# Editing a nanobody against a bacterial peptidyl-prolyl isomerase

The target is a bacterial peptidyl-prolyl cis-trans isomerase.

Target sequence: MTALKLEDTQVGTGPEAITGDTVEVHYIGRLADGKQFDTSCDRGQPFSFRLGAGQVIPGWDSGIVGMKVGGKRRLFIPANLAYGAASPSPDIPANSPLIFDVELLKVTKP

Starting nanobody, numbered sequentially along the chain: DVQLQESGGGLVQAGGSLRLSCAASGSILNLAIMGWWRQAPGKEREFVARIKSDGSILLADSVKGRFTISIDSAENTLALQMNRLKPEDTAVYYCFALGLKLYWGQGTQVTVSS

The predicted pose of the binder on its target:
């Protein structure tokens, strides 16, 4: 499976995130076996980026589009839309598919 | 985007010490993992050390007891203290950072002579 899969676990009622917007999220990132490798929650600060700008892995730029503020979405990201064949650290083996739980907190239009 | 700049490399005699620094242009609060890889001539890149946002540290077996990794959040820098250096530690050392994108520095040369 090389396709991005999305599951809205909660549909938000606020503004919709589209390409070009700056978004703020909380997230938890896990390997396919469930082991957590990252979360913004431990830092107590949302993660902010411009959607569609290549500031994040491709699976995020594609997978977060269409979320509404207050929403929660699970992203199932194949390795080729994440870090690919190269391991960025021992915590994320080469060719790892990733699972992210993302909560959209804020959308700022350009 | 995060830009990474290594410093502190150089030539040192076996048994000596060096301290590498990696300055980040973006806030390290947005980075999940920071660390070091190295590449000796003719060899594949080798993991050296990383520190996670939760403070947990992982060192390669080949450097345990000799190398220490640390972060100075006020200065937005990552450091690698390298003690009891061996000729086998000779390599280009690359700083890396993992936000939700992987960033690499350009590398700094460490040469350990006998």
């Amino acid at each position: 499976m090389t396709a991005l899969k999305l599951e809205d676990t909660q549909v938000g009622t606020g503004p919709e995130a589209i390409t070009g917007d700056t978004v703020e999220v909380h997230y938890i990132g896990r390997l396919a076996d469930g082991k957590q490798f990252d979360t913004s929650c431990d830092r107590g600060q949302p993660f902010s980026f411009r959607l569609g700008a290549g500031q994040v892995i491709p699976g995020w730029d594609s997978g977060i589009v269409g979320m509404k503020v207050g929403g929660k979405r699970r992203l199932f990201i194949p390795a080729n839309l994440a870090y690919g064949a190269a391991s960025p650290s021992p915590d994320i083996p080469a060719n790892s598919p990733l699972i992210f739980d993302v909560e959209l907190l804020k959308v700022t239009k350009p | 985007d995060v830009q990474l700049q290594e410093s502190g490399g150089g030539l040192v005699q076996a048994g000596g010490s060096l301290r590498l620094s990696c300055a980040a242009s973006g806030s390290i609060l947005n980075l999940a993992i920071m660390g070091w890889w190295r590449q000796a001539p003719g060899k594949e890149r080798e993991f050296v050390a990383r520190i996670k946002s939760d403070g947990s540290i992982l060192l390669a077996d080949s450097v345990k007891g000799r190398f220490t990794i640390s972060i100075d959040s006020a200065e937005n820098t990552l450091a690698l203290q390298m003690n009891r250096l061996k000729p086998e530690d000779t390599a280009v050392y690359y700083c890396f950072a993992l936000g939700l994108k992987l960033y690499w520095g350009q590398g700094t040369q460490v040469t350990v002579s006998s």

All structures and changes in binding described here come from computation, not measurement.

## The binding loops and the hydrophobic pocket

What does L29Q+K52P+K101R do to the starting nanobody? Predicted binding is far weaker, and the parent stays. Originally, binder L29 in CDR1 and K52 in CDR2 only graze the target, while K101 in CDR3 meets target Q55 and hydrogen-bonds to the backbone of target G54. The edited design cannot be placed reliably on the target, so its contacts are unknown. Proline may distort CDR2, but no edit can be singled out.

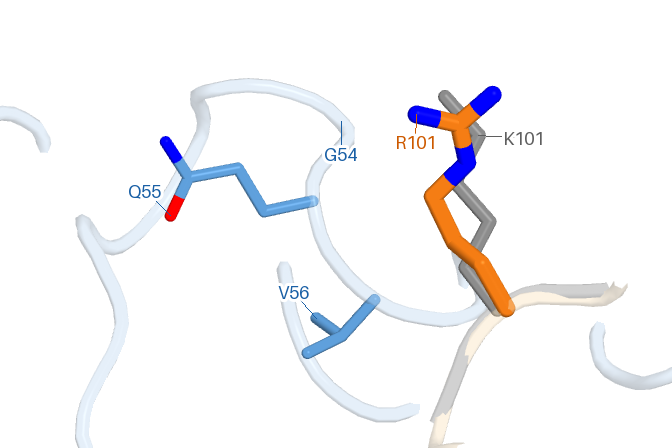
K101R is shown beside target G54, Q55 and V56, with the old side chain gray, the new one orange and target residues blue. Here and below, any dashes link polar atoms that lie close in one sampled model; the text goes by what most predictions agree on, which may be fewer bonds.

How does A32K+S53Y fare? It underperforms in silico and is dropped. In CDR1, the alanine resting against target D38 becomes a lysine near target R43, where the positive charges may repel. In CDR2, tyrosine still lies against that arginine but loses the serine's hydrogen bond to it. Either change could be responsible.

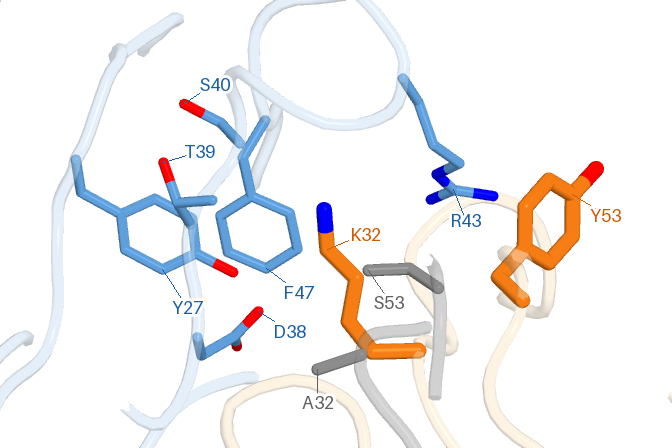
A32K and S53Y are shown near target D38 and R43.

What comes of L58I+L100I+K101R? Predicted affinity rises, and this design becomes the parent. Binder I58 in CDR2 keeps the leucine's contact with target P90. In CDR3, I100 occupies the hydrophobic pocket of target Y27, F47, V56 and W60, adding contact with I57 but losing it with the target's F100. Its backbone hydrogen bond moves from target I57 to Y83. Binder R101 reaches target Q55 and V56, giving up the bond to G54. The branched isoleucine may fit the pocket better, though the credit is shared.

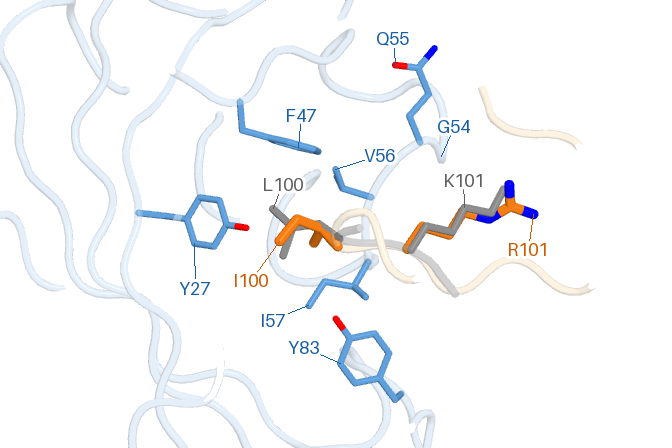
L100I and K101R are shown with target Y27, F47, Q55, V56, I57 and Y83.

What is the effect of I33M+L98F? The pair is predicted to be helpful and joins the parent. Position 33 in CDR1 only skims target S89 and D91, before and after. In CDR3, leucine touches target Y83, whereas phenylalanine also reaches P88 and I92, plausibly covering more nonpolar surface. Elsewhere, binder N30 gains a hydrogen bond to the target's S48 backbone and I100 meets target F100, although a few other contacts lapse. Neither edit is isolated.

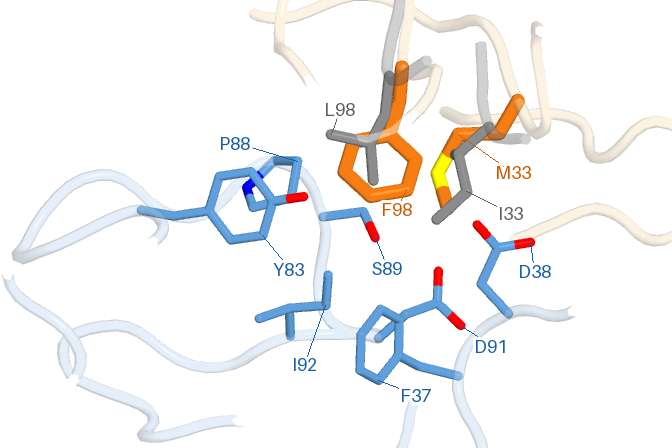
L98F and I33M are shown with target Y83, P88, S89, D91 and I92.

How does I100F+L102M, both in CDR3, compare with this parent? Predicted binding is much weaker, so neither edit is kept. Phenylalanine touches the same pocket residues as isoleucine but loses the backbone hydrogen bond to target Y83. Methionine keeps the leucine's contact with target P88 and also lets go of Y83. The ring may be too bulky for the pocket, or the methionine may be the problem.

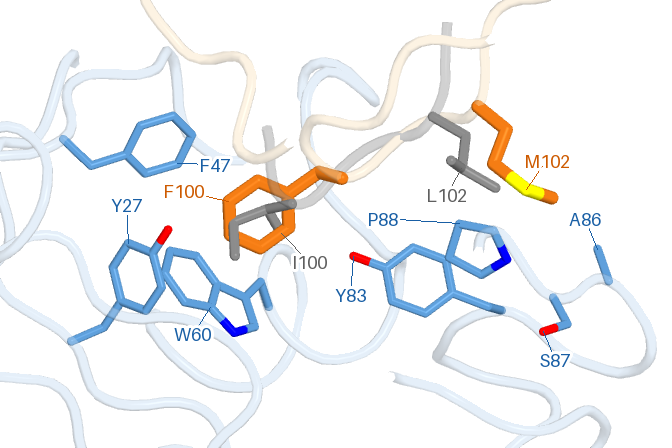
I100F and L102M are shown with target Y27, F47, W60, Y83 and P88.

## CDR1 and the region around target D38 and R43

What happens with M33R alone? It is predicted to be very harmful, and methionine stays. The old side chain hardly engages the target, whereas arginine forms a salt bridge with target D38 and a hydrogen bond with Y27. However, binder N30 loses its hold on target F47 and S48, and binder K52 loses its bond to the target's F37 backbone. Accommodating arginine may shift the loops at a cost that new polar bonds do not repay.

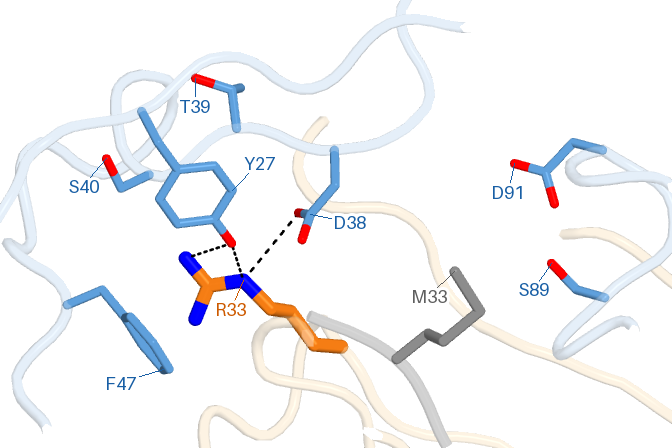
M33R is shown with target Y27, D38, S89 and D91.

What does A32S do? Predicted binding is stronger, and the edit is carried forward. Alanine makes only glancing contact with target D38 and R43 in this parent. Serine hydrogen-bonds to D38, and binder M33 settles against target S89. A small hydroxyl probably suits this spot because it satisfies the aspartate without adding bulk or a charge near the arginine.

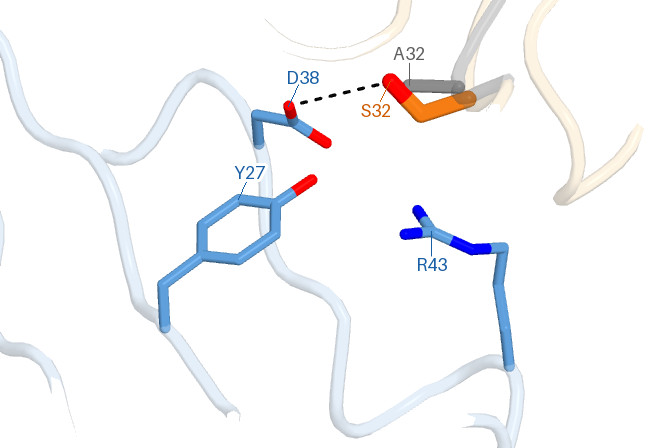
A32S is shown with target Y27, D38 and R43.

How does the neighboring edit L31F turn out? Predicted affinity falls, and the parent is retained. Both side chains merely brush target R43, so the ring adds no real contact. Binder N30 trades target F47 and S48 for a backbone hydrogen bond to R43, and binder M33 moves from target S89 to D91. The cost seems to be indirect, through a repositioned CDR1.

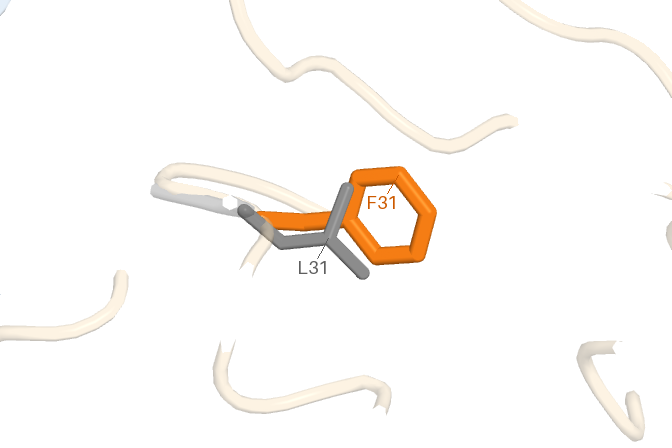
L31F is shown with no target residue close enough to be drawn.

## The rim of the interface

What follows from L31R+I58S+Y103D? The combination underperforms badly in silico and is discarded. Arginine at binder position 31 has as little contact with target R43 as leucine does. Serine at 58 loses the isoleucine's contact with target P90, and aspartate at 103 in CDR3 loses the tyrosine's faint touch on target Q55. Uncovering the nonpolar proline is one plausible cost among the three edits.

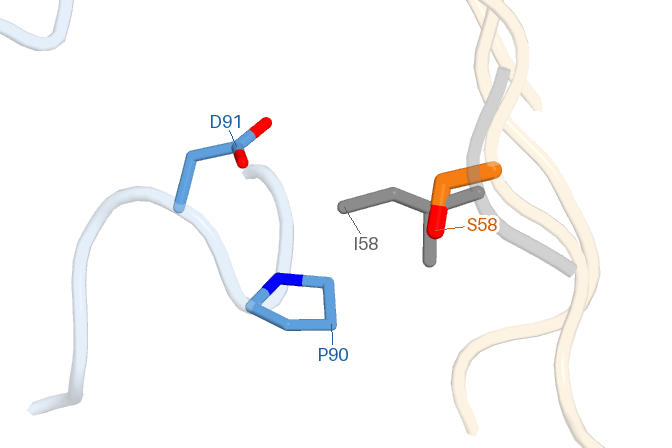
I58S is shown with target P90 and D91.

What about G99Y in CDR3? Predicted binding is far weaker, so glycine remains. Glycine scarcely meets target F47 and Q55. Tyrosine lies against that phenylalanine, but binder N30 loses both it and target S48, and binder M33 leaves target S89. The ring may crowd CDR1 away, or the loop may need a backbone shape that glycine adopts most easily.

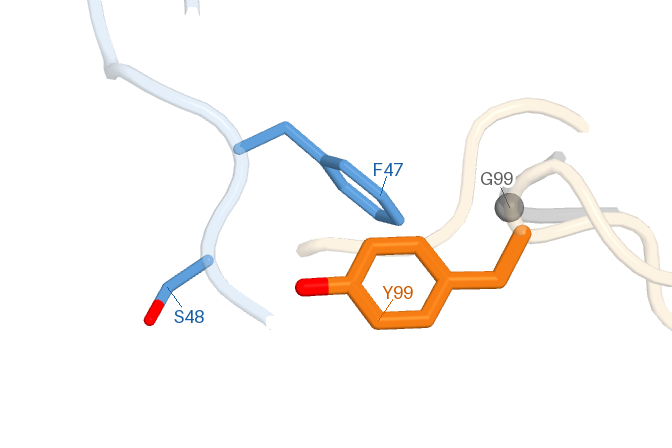
G99Y is shown with target F47 and S48.

How does the design respond to F98R? The edit is predicted to be harmless but brings no clear gain, and it is not adopted. Phenylalanine's contacts with target Y83, P88 and I92 give way to a salt bridge with target D38 and a hydrogen bond to the F37 backbone. Binder K52 also loses its salt bridge to target D91. Position 98 apparently can reach either a nonpolar or an acidic patch, with similar results.

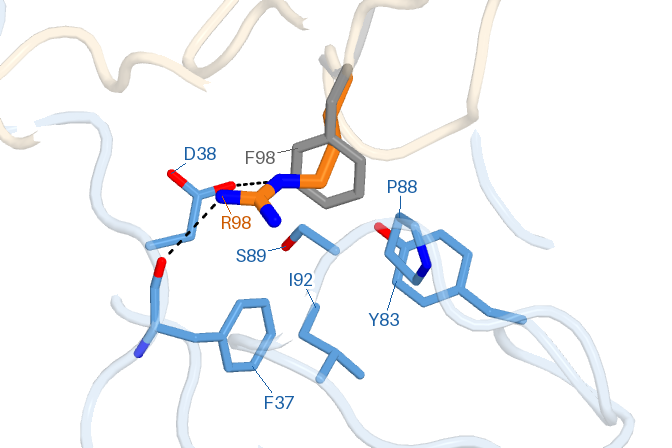
F98R is shown with target F37, D38, Y83, P88 and I92.

What does reverting with R101K do? Predicted affinity is essentially unchanged, and the parent keeps arginine. In this background, both side chains lie along target Q55 and hydrogen-bond to the G54 backbone, so either long, basic residue seems to serve. This suggests that the companions of K101R mattered more in the earlier combinations.

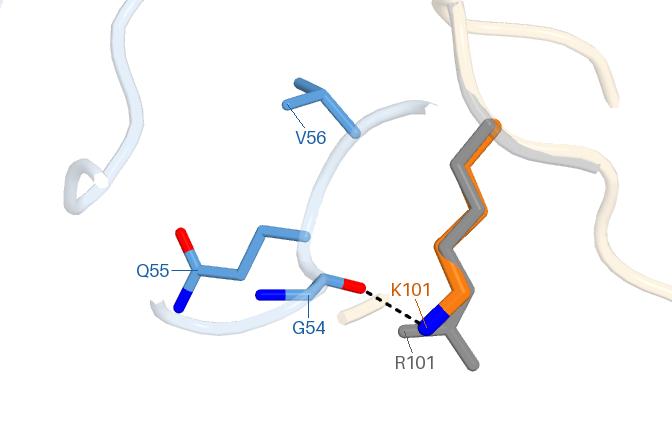
R101K is shown with target G54, Q55 and V56.

## CDR3 and its surroundings

What is the result of S53L+F98L+I100N? Predicted affinity falls sharply, and the parent stands. Leucine at binder position 53 rests against target R43 as serine does, while leucine at 98 keeps target Y83 but loses P88 and I92. Asparagine at 100 retains target F47, V56 and W60 but loses Y27 and F100, and its backbone bonds to target I57 instead of Y83. Burying a polar amide in a hydrophobic pocket is a likely penalty, though it is not tested alone.

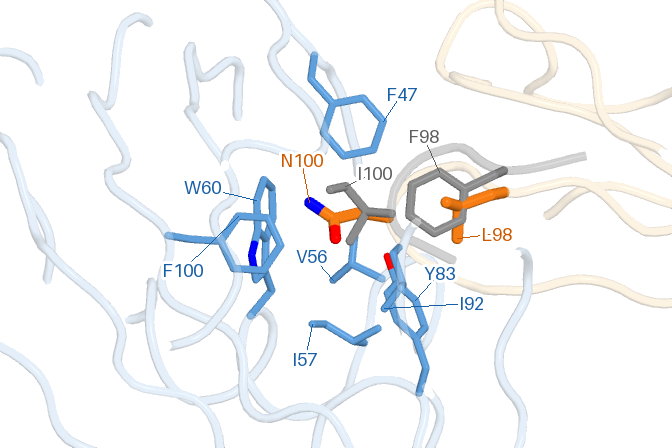
I100N and F98L are shown with target F47, V56, I57, W60, Y83 and I92.

How does S32K+M33H+G99A perform? It is predicted to be strongly harmful and is set aside. Lysine touches target D38 but lacks the serine's hydrogen bond, and histidine turns to D38 where methionine met target S89. Alanine presses against target F47, which glycine only grazes, and binder framework residue W37 loses its close fit with target P88. The result agrees with a preference for small residues at 32 and 99, without separating the edits.

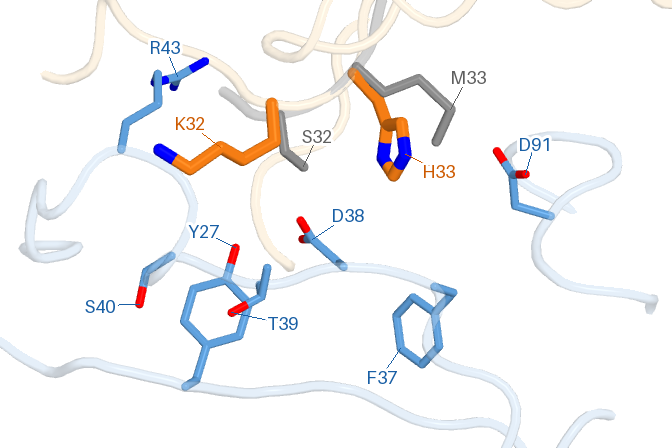
S32K and M33H are shown with target Y27, F37, D38, R43 and D91.

What does L29F+I100F bring? Predicted binding is much weaker, and both edits are dropped. Binder position 29 goes from a light touch on target R43 and Q45 to no stable contact. Phenylalanine at 100 keeps the backbone bond to target Y83 and most pocket contacts, losing I57. Both designs with this ring fare poorly, with or without that bond, which hints at a size limit, although each carries a second edit.

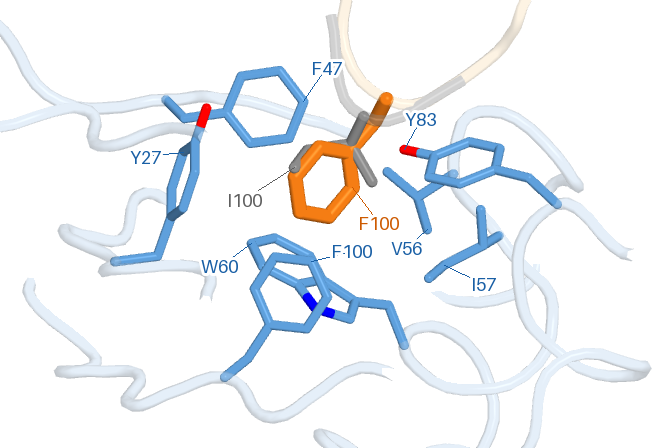
I100F is shown with target Y27, F47, V56, I57, W60, Y83 and F100.

How does F98M compare with the parent? It performs about equally in silico, and phenylalanine is kept. Methionine holds on to target I92 and exchanges Y83 and P88 for D38. The contacts of binder M33 with target S89 and binder K52 with target D91 disappear at no clear net cost. As with arginine, a long, flexible side chain seems able to find other partners here.

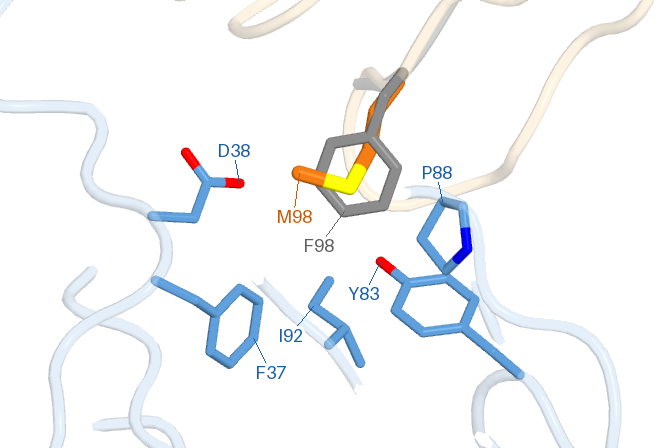
F98M is shown with target F37, D38, Y83, P88 and I92.

## What the target wants from a binder

The best design carries A32S+I33M+L58I+L98F+L100I+K101R. Its predicted binding is far stronger than that of the starting nanobody, and its interface is modelled with confidence.

Best design: DVQLQESGGGLVQAGGSLRLSCAASGSILNLSMMGWWRQAPGKEREFVARIKSDGSIILADSVKGRFTISIDSAENTLALQMNRLKPEDTAVYYCFAFGIRLYWGQGTQVTVSS

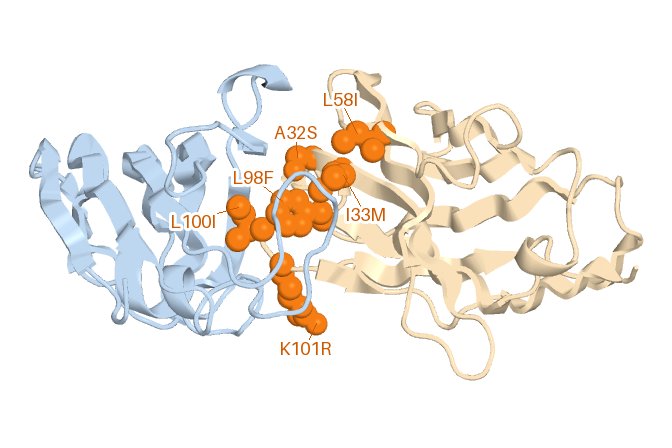
The whole final complex is shown with the target pale blue, the binder pale orange and side chains that differ from the start as orange spheres.

The predictions favor a medium-sized aliphatic residue, here isoleucine, at binder position 100, filling the pocket of target Y27, F47, V56, I57, W60 and F100. Beside it, they favor glycine at 99 and either arginine or lysine at 101, facing target G54 and Q55. Position 98 accepts several large side chains, with phenylalanine, methionine and arginine faring alike.

In the best design, binder W37, F47, I58, F96 and L102 cover the target's P88 to P90 loop with nonpolar side chains, while binder R50 and K52 pair with target D91. In CDR1, the predictions favor serine at 32 for its hydrogen bond to target D38, and designs that keep binder N30 against target F47 and S48.

Taken singly, the edits to avoid are arginine at 33, phenylalanine at 31 and tyrosine at 99, all of which dislodge binder N30 in the models. Lysine at 32, proline at 52, serine at 58, and phenylalanine or asparagine at 100 are also suspect, though seen only in combinations. A new salt bridge or aromatic contact does not ensure stronger predicted binding when it displaces the contacts around it.